Minibinder designs against Immunity protein 8 from Tenacibaculum

Target sequence, possibly one domain of the protein: MKAVIKTMHSADLNVILGKDFEEYEPIEKDFFGFDFSIEVGPLNERGQEIFNFLVASPKFLTERYYHQKGKKAVFGRHIIIMFEYDFNELYTLVNEYIKKLDEPNWDILATKIGRIGRWEFEDYQE

Starting binder, 66 residues: MSNREKLVEEAKKAVEYLKENNIPKEETQILFFDFGDGVEIEIINKKRGIKIKVKDGVLRVEPYKQ

Computed backbone of the complex, before any changes:
Amino acid sequence: MKAVIKTMHSADLNVILGKDFEEYEPIEKDFFGFDFSIEVGPLNERGQEIFNFLVASPKFLTERYYHQKGKKAVFGRHIIIMFEYDFNELYTLVNEYIKKLDEPNWDILATKIGRIGRWEFEDYQE
Amino acid sequence: MSNREKLVEEAKKAVEYLKENNIPKEETQILFFDFGDGVEIEIINKKRGIKIKVKDGVLRVEPYKQ
Repeated sequence: MKAVIKTMHSADLNVILGKDFEEYEPIEKDFFGFDFSIEVGPLNERGQEIFNFLVASPKFLTERYYHQKGKKAVFGRHIIIMFEYDFNELYTLVNEYIKKLDEPNWDILATKIGRIGRWEFEDYQE
Repeated sequence: MSNREKLVEEAKKAVEYLKENNIPKEETQILFFDFGDGVEIEIINKKRGIKIKVKDGVLRVEPYKQ
């Protein structure tokens, strides 16, 4: 079973820009941070699940965590660090990881995608 | 309400503030939300020397210096 990205969006950028975040160009290419979500599902099948990231530059992480919150260390879980913003580089990074996956079922696929992005069901138990 | 739904509402409050104060969104850097401490957005406008914070539905404006 293979996975495919079905949609991408950014909850904060889409609202603030009033347009698709794919057209986003930060004023400073090395200073940005935003919510990023992908919907991923099985290739050639209906359905998708959400995986979420913080996409951020090192300057953003320093400003946000060190200068504003006084943190000297933070976990980098589900963070995509980009040194310069480029939408095609962001897409390629995530898509190259996902397209290499080939697993027996969706739960294993989603668990492996959950290593890079916060899976919406990451801590779900029945 | 999900955290993303809260983020959308907070982003709308930030946009409303920008419009009410005639601040072009093109002058702003858009910052981050955080699931750990609640849902938060920060917008920095270096040209005007301000930072707009929206956290848990509450908007605050602070001085920003480089």

The site includes a helical stretch of the target around Asp12 and Ile16, a loop carrying Ile27 to Phe31, and a helix running from Phe60 to Lys69, with neighbouring strands and loops. Every structure and outcome here comes from a prediction model, and nothing has been measured in the lab. The starting binder, which the model cannot place reliably on the target, is the first lead. All mutations are in the binder.

Design 1. F33Y adds a hydroxyl to a loop phenylalanine, and K46R exchanges one positive loop residue for another. Neither old residue has a dependable contact. The modelled interface is essentially unchanged and the placement remains uncertain, so the starting binder stays the current lead.

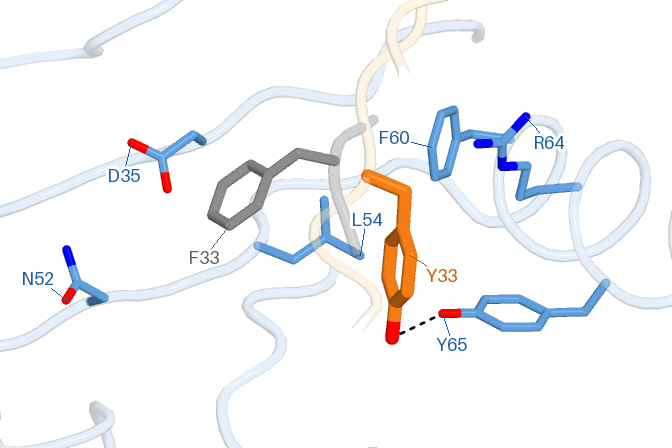
F33Y near target Asp35, Leu54, Phe60 and Arg64, with the old side chain in gray, the new one in orange and target residues in blue. Only one of the repeated predictions is pictured each time, with dashes for its possible hydrogen bonds; the text follows the consensus of the predictions, so the two can differ.

Design 2. E26M and Q29R alter two loop residues with no known partners, removing a negative charge and adding a positive one. The pair comes out behind in the prediction and is dropped. With neither binder reliably docked, contacts cannot say why.

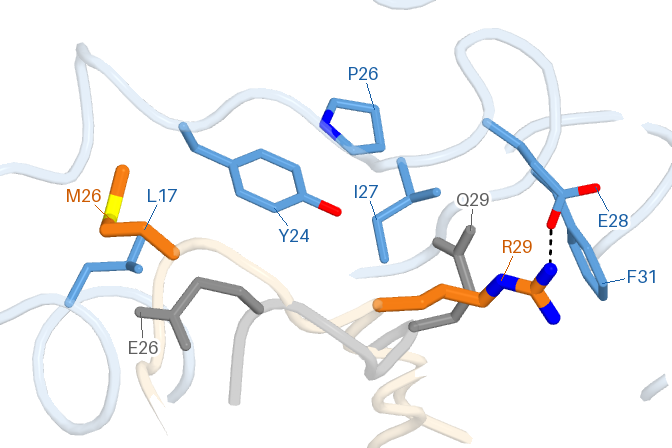
Q29R and E26M with target Leu17, Tyr24, Ile27, Glu28 and Phe31.

Design 3. V15F enlarges a residue in the binder's first helix, while F32V shrinks one loop ring and F35Y adds a hydroxyl to another. None has established contacts. The calculation disfavors the combination. The pose is still unresolved, and the loss cannot be assigned to one mutation.

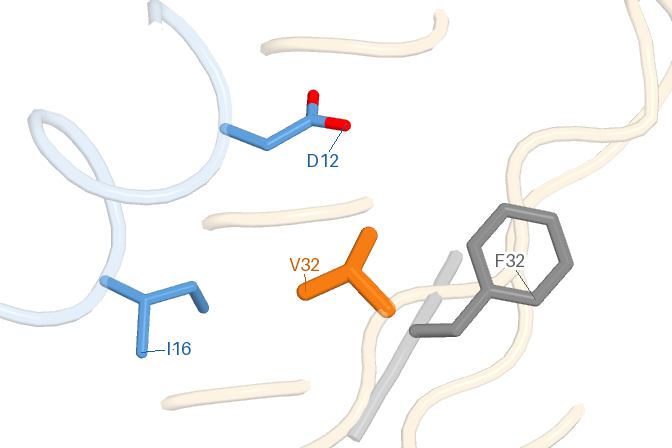
F32V near target Asp12 and Ile16, with the old binder laid onto the new pose.

Design 4. I30M puts a more flexible hydrophobic residue in the loop, and E42L removes a charge from the first strand. The old contacts are again unknown. Computed binding holds about level, no clear pose emerges, and the current lead stays.

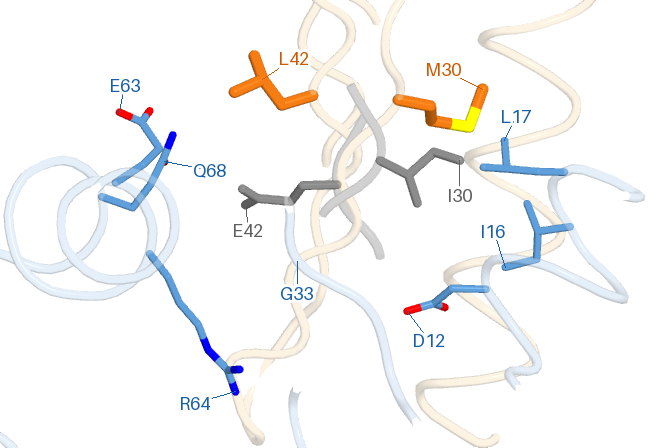
I30M and E42L with target Asp12, Ile16, Leu17, Arg64 and Gln68.

Design 5. L7K places a charge on the first helix and D34Q neutralizes one in the loop, both at positions without defined partners. The prediction finds little to choose between this design and the current lead. Docking remains ambiguous, and neither mutation is kept.

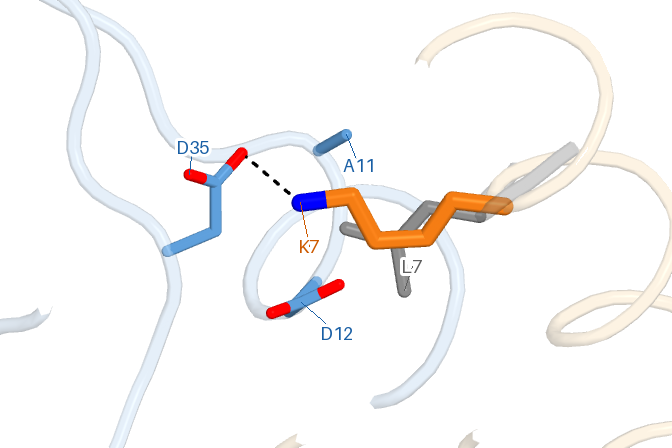
L7K beside target Ala11, Asp12 and Asp35.

Design 6. N3L makes the start of the first helix more hydrophobic, and F32Y adds a hydroxyl to a loop ring. Neither old residue has an assignable contact. The modelled interface improves, and this design becomes the current lead. The binder now settles into a definite pose, with Tyr32 making a backbone-to-backbone hydrogen bond to target Gly33 and Leu3 making no lasting contact. Phenylalanine has the same backbone, so that bond does not explain the gain. The hydroxyl may suit the polar surroundings, or leucine may stabilize the helix.

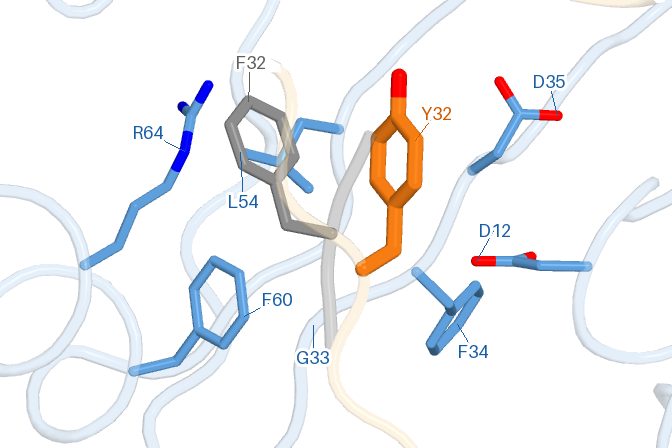
F32Y with target Asp12, Gly33, Phe34, Asp35 and Phe60.

Design 7. This design combines K25Q, L31W and Y32Q. Binder Lys25 lies against target Leu17 and hydrogen-bonds to its backbone, Leu31 rests on target Phe31 and Phe60, and Tyr32 pairs with the target's Gly33 backbone. Computed binding goes down, and the defined pose is lost. Tryptophan may be too large for the space leucine fills, although either glutamine could also be responsible.

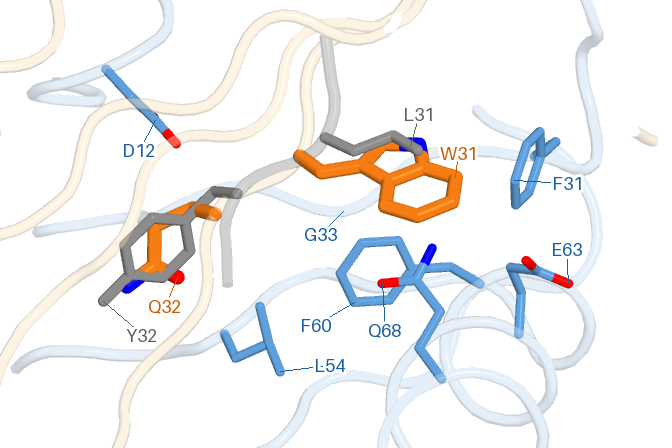
Y32Q and L31W with target Asp12, Phe31, Gly33 and Phe60.

Design 8. K12E reverses the charge of a helix residue that only grazes target Val15. Y32I puts a branched side chain on the residue bonded to target Gly33. The design is disfavored by the calculation and has no reliable placement. Isoleucine can still offer a backbone hydrogen bond, so the cause may be the missing ring and hydroxyl, or the added negative charge.

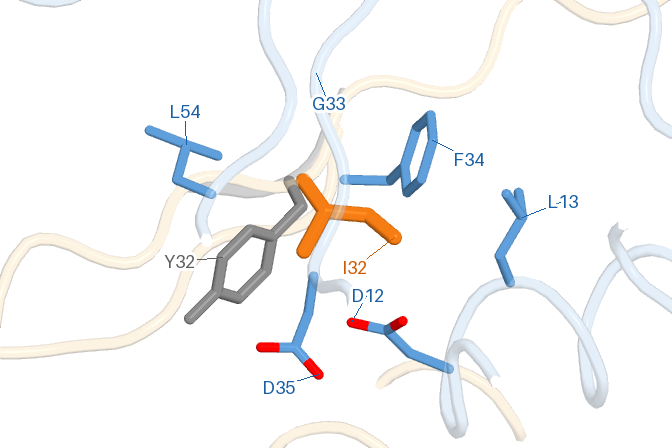
Y32I with target Asp12, Leu13, Gly33, Phe34 and Asp35.

Design 9. A11N replaces a binder alanine that nestles against target Val15 and Ile16, and F35E replaces a ring lying along target Lys69. The modelled interface deteriorates, leaving no trustworthy pose. Both mutations turn nonpolar contacts polar, which plausibly costs more than glutamate could recover by pairing with the lysine.

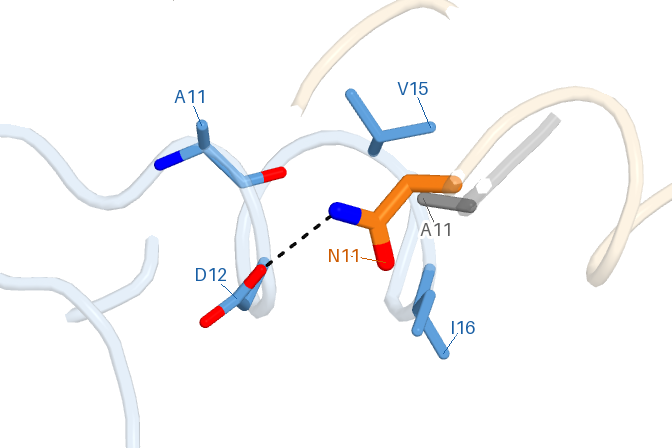
A11N facing target Ala11, Asp12, Val15 and Ile16.

Design 10. V15F is paired with D34L. Binder Val15 touches the target's Val15 and Ile16, and the backbone of binder Asp34 hydrogen-bonds to target Arg64. This pair comes out behind in the prediction, with its position on the target uncertain. Both designs carrying Phe15 have lost ground, suggesting that a ring crowds the contact between the helices, but neither tests it alone.

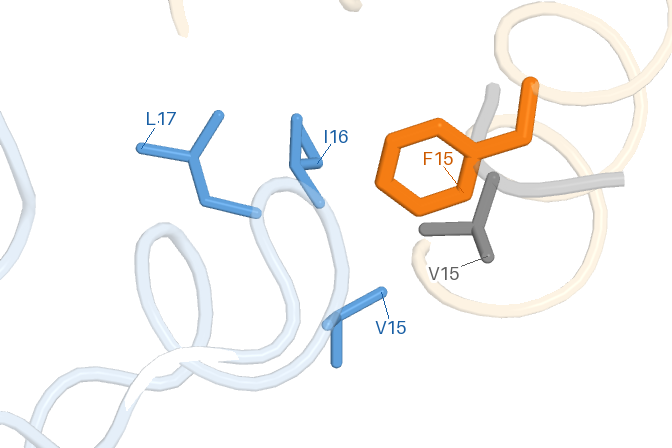
V15F facing target Val15, Ile16 and Leu17.

Design 11. R4H shortens an arginine that forms a salt bridge with target Asp35 and a hydrogen bond with target Ser37. F33L removes a ring that leans on target Arg64. Computed binding drops and the pose dissolves. Histidine is mostly uncharged and lacks arginine's reach, so losing the salt bridge is a likely contributor.

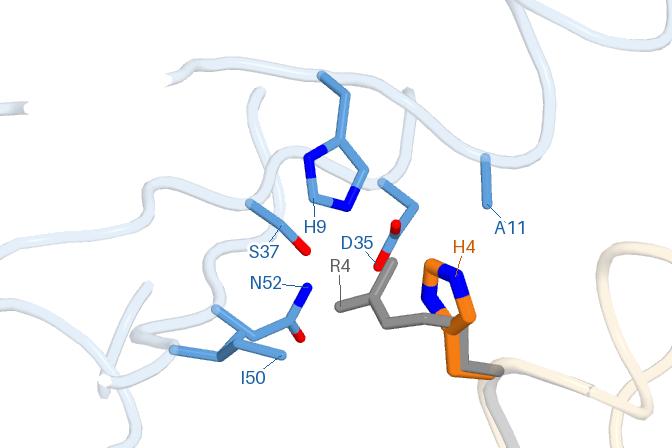
R4H with target His9, Asp35, Ser37 and Asn52.

Design 12. E27L changes a loop glutamate that just brushes target Ile27, and F33D puts an acid in place of the ring on target Arg64. The calculation disfavors the result and gives no firm placement. Aspartate might pair with that arginine, but the target's Asp12 and Asp35 are also in this region and could repel it.

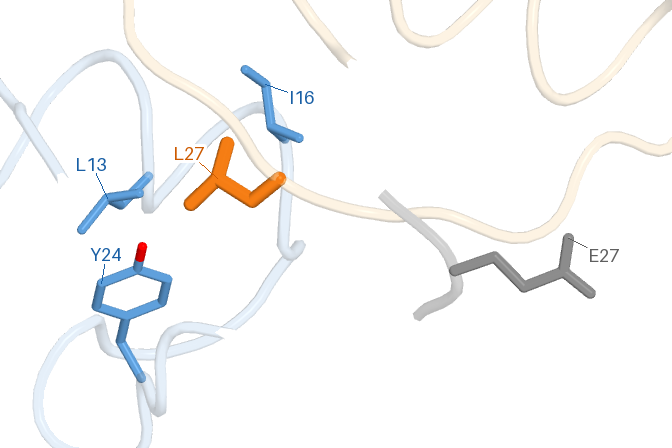
E27L near target Leu13, Ile16 and Tyr24, with the variant laid onto the earlier design's pose.

Design 13. A11V enlarges the alanine against target Val15 and Ile16, while K46M removes the charge that forms a salt bridge with target Glu28. The modelled interface deteriorates and the docking becomes unreliable. Valine keeps position 11 nonpolar, so together with design 9 this hints at a limit on size. The missing salt bridge could equally account for the loss.

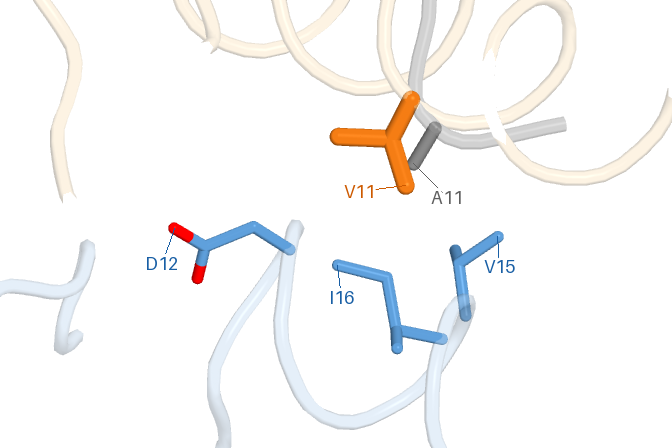
A11V facing target Asp12, Val15 and Ile16.

Design 14. Q29Y replaces a glutamine that contacts target Ile27 and Phe31 and hydrogen-bonds to target Glu28. Y32F restores the starting residue opposite target Gly33. The design falls behind the current lead in the prediction and loses its pose. This fits a role for the Tyr32 hydroxyl, though a bulky ring at position 29 may do harm of its own.

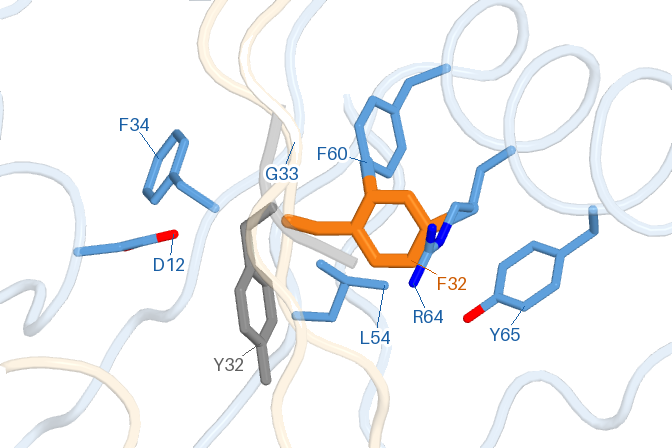
Y32F with target Asp12, Gly33, Phe34, Phe60 and Arg64.

Design 15. F33S exchanges the ring on target Arg64 for a small polar side chain. V39D adds an acid at a loop position with no consistent target contact. Computed binding goes up, and both mutations enter the current lead. Ser33 sits against target Asp12 and hydrogen-bonds to it, while Asp39 stays clear of the target. Elsewhere, binder Ile30 gains contact with target Asp12 and Leu31 with target Arg64 and Gln68. On the binder's helix, Leu7 leaves target Asp12 and Asp35, and Val15 leaves target Val15. A small, neutral hydrogen-bond donor probably lets the loop seat differently, in a way that tyrosine, leucine and aspartate at position 33 would not.

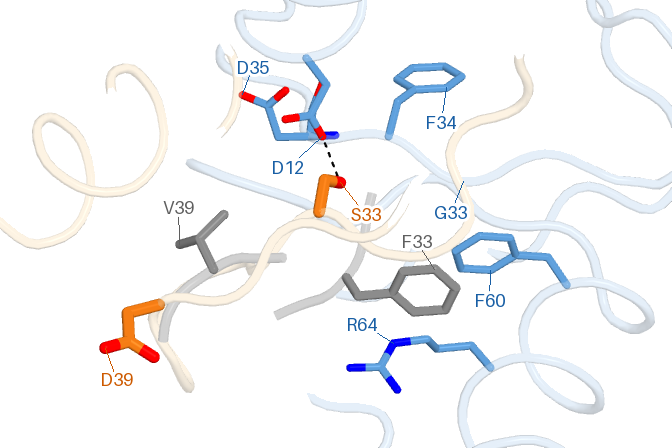
F33S and V39D with target Asp12, Gly33, Asp35, Phe60 and Arg64.

Design 16. T28P puts proline at a loop position touching target Leu17, and K46R changes the lysine paired with target Glu28. The design is disfavored by the calculation, with no dependable pose. Arginine keeps the charge, so the likelier cause is proline, which restricts the backbone and removes its amide hydrogen.

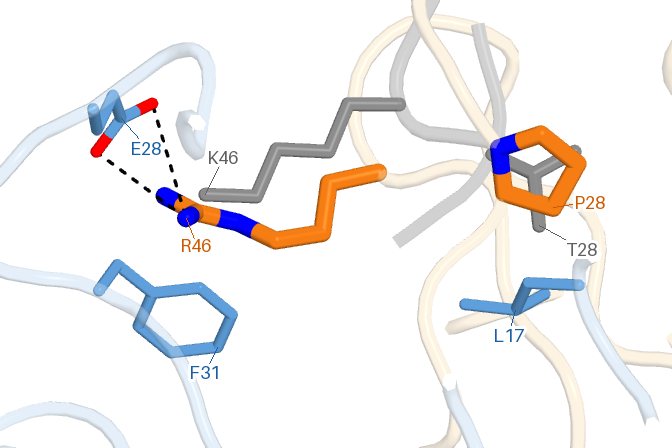
K46R and T28P with target Leu17, Glu28 and Phe31.

Design 17. K46R is now combined with Q29E. Binder Lys46 forms the salt bridge to target Glu28, and Gln29 hydrogen-bonds to that same glutamate while touching target Ile27 and Phe31. The pair comes out ahead in the prediction and becomes the current lead. Arg46 retains the salt bridge, and Glu29 keeps the packing but loses the hydrogen bond. These contacts do not explain the gain, especially since an acid now lies beside target Glu28. The result does strengthen the case against proline in design 16.

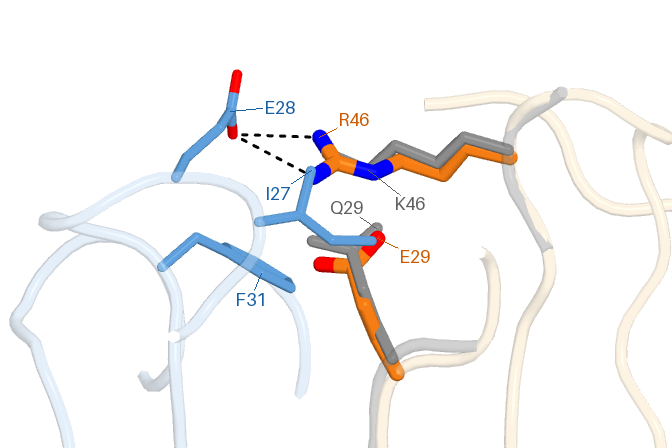
Q29E and K46R with target Ile27, Glu28 and Phe31.

Design 18. L18I changes a helix residue, and G36F and G38D give side chains to two loop glycines. None of the old residues holds a regular contact with the target. The modelled interface improves greatly, and all three mutations pass into the current lead. Phe36 packs against target Tyr65, Val74 and Ile79. Asp38 forms a salt bridge with target Arg64 and both touches and hydrogen-bonds to target Tyr65, while Ile18 remains away from the interface. Binder Arg4 gains a salt bridge to target Asp12 and Leu31 settles onto target Phe31 and Phe60. Contacts from binder Glu29 to target Phe31, Leu31 to target Gln68 and Tyr32 to target Arg64 are lost. The gain probably comes from covering a hydrophobic patch and matching the charge beside it, perhaps helped by a stiffer loop, but the individual shares are unknown.

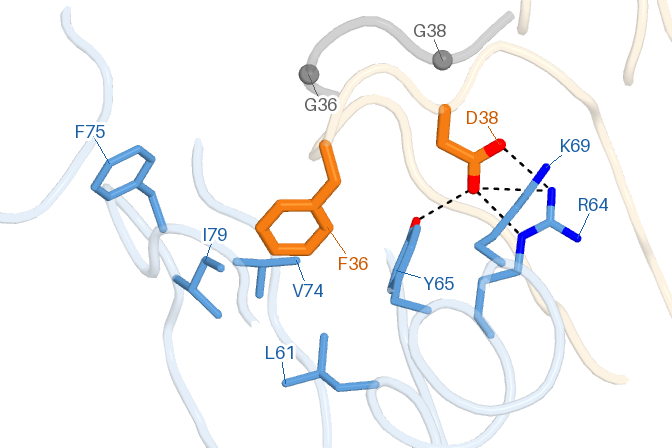
G36F and G38D with target Arg64, Tyr65, Val74 and Ile79, with the old binder laid onto the new pose.

Design 19. L31E charges a leucine that lies among target Phe31, Phe60, Glu63 and Arg64, with its backbone bonded to Arg64. S33I replaces a serine that now touches target Leu54 and hydrogen-bonds to target Tyr65 through both backbone and side chain. Computed binding goes down sharply, and the model can no longer place the binder. Glutamate would put a charge against aromatic rings and near target Glu63, while isoleucine adds bulk and removes the hydroxyl. Either could unseat the loop.

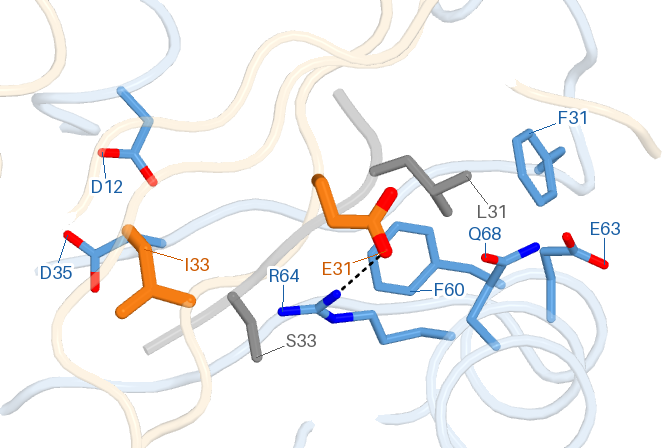
L31E and S33I with target Asp12, Phe31, Phe60, Glu63 and Arg64.

Design 18 is the best overall, with a confidently predicted interface and computed binding far above the start. It carries N3L, L18I, Q29E, F32Y, F33S, G36F, G38D, V39D and K46R.

Final binder: MSLREKLVEEAKKAVEYIKENNIPKEETEILYSDFFDDDEIEIINRKRGIKIKVKDGVLRVEPYKQ

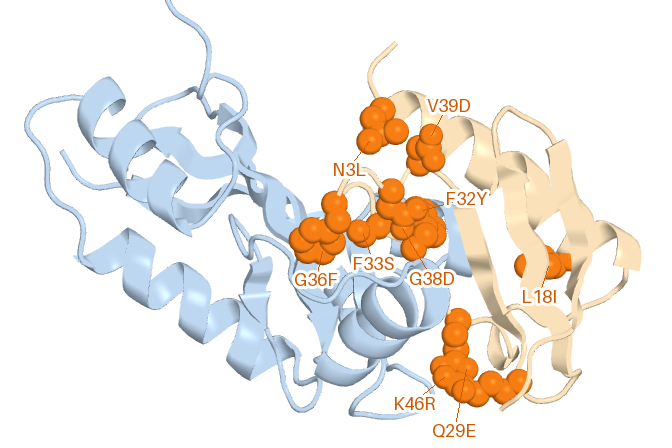
The final complex, with the target in pale blue, the binder in pale orange and side chains that differ from the start as orange spheres.

The predictions favor a binder whose long loop carries most of the interface. It uses a medium aliphatic residue, Leu31, against target Phe31 and Phe60, and aromatic rings at positions 35 and 36. Phe35 covers target Phe53, Leu54, His78 and Ile79, and Phe36 covers target Tyr65, Val74 and Ile79. Tyrosine is preferred at position 32, where it finally hydrogen-bonds to target Asp12, and a small neutral hydroxyl residue at 33, facing target Tyr65. Binder Ala11, Val15, Ile30, Tyr32 and Ile43 gather around target Ile16, with Lys25 and Thr28 on target Leu17.

The favored charges largely complement the target. Binder Arg4 pairs with target Asp12 and Asp35, Asp38 and Glu42 with target Arg64, and Glu40 with target Lys69. Glu29 is an unexplained exception near target Glu28, and the Arg46 salt bridge is not among the final contacts.

The calculations argue against larger residues at binder positions 11 and 15, proline at 28, a charge or a large ring at 31, replacing Tyr32, bulk or an acid at 33, and losing Arg4 or Phe35. Because every design changes several residues at once, each of these preferences remains an inference.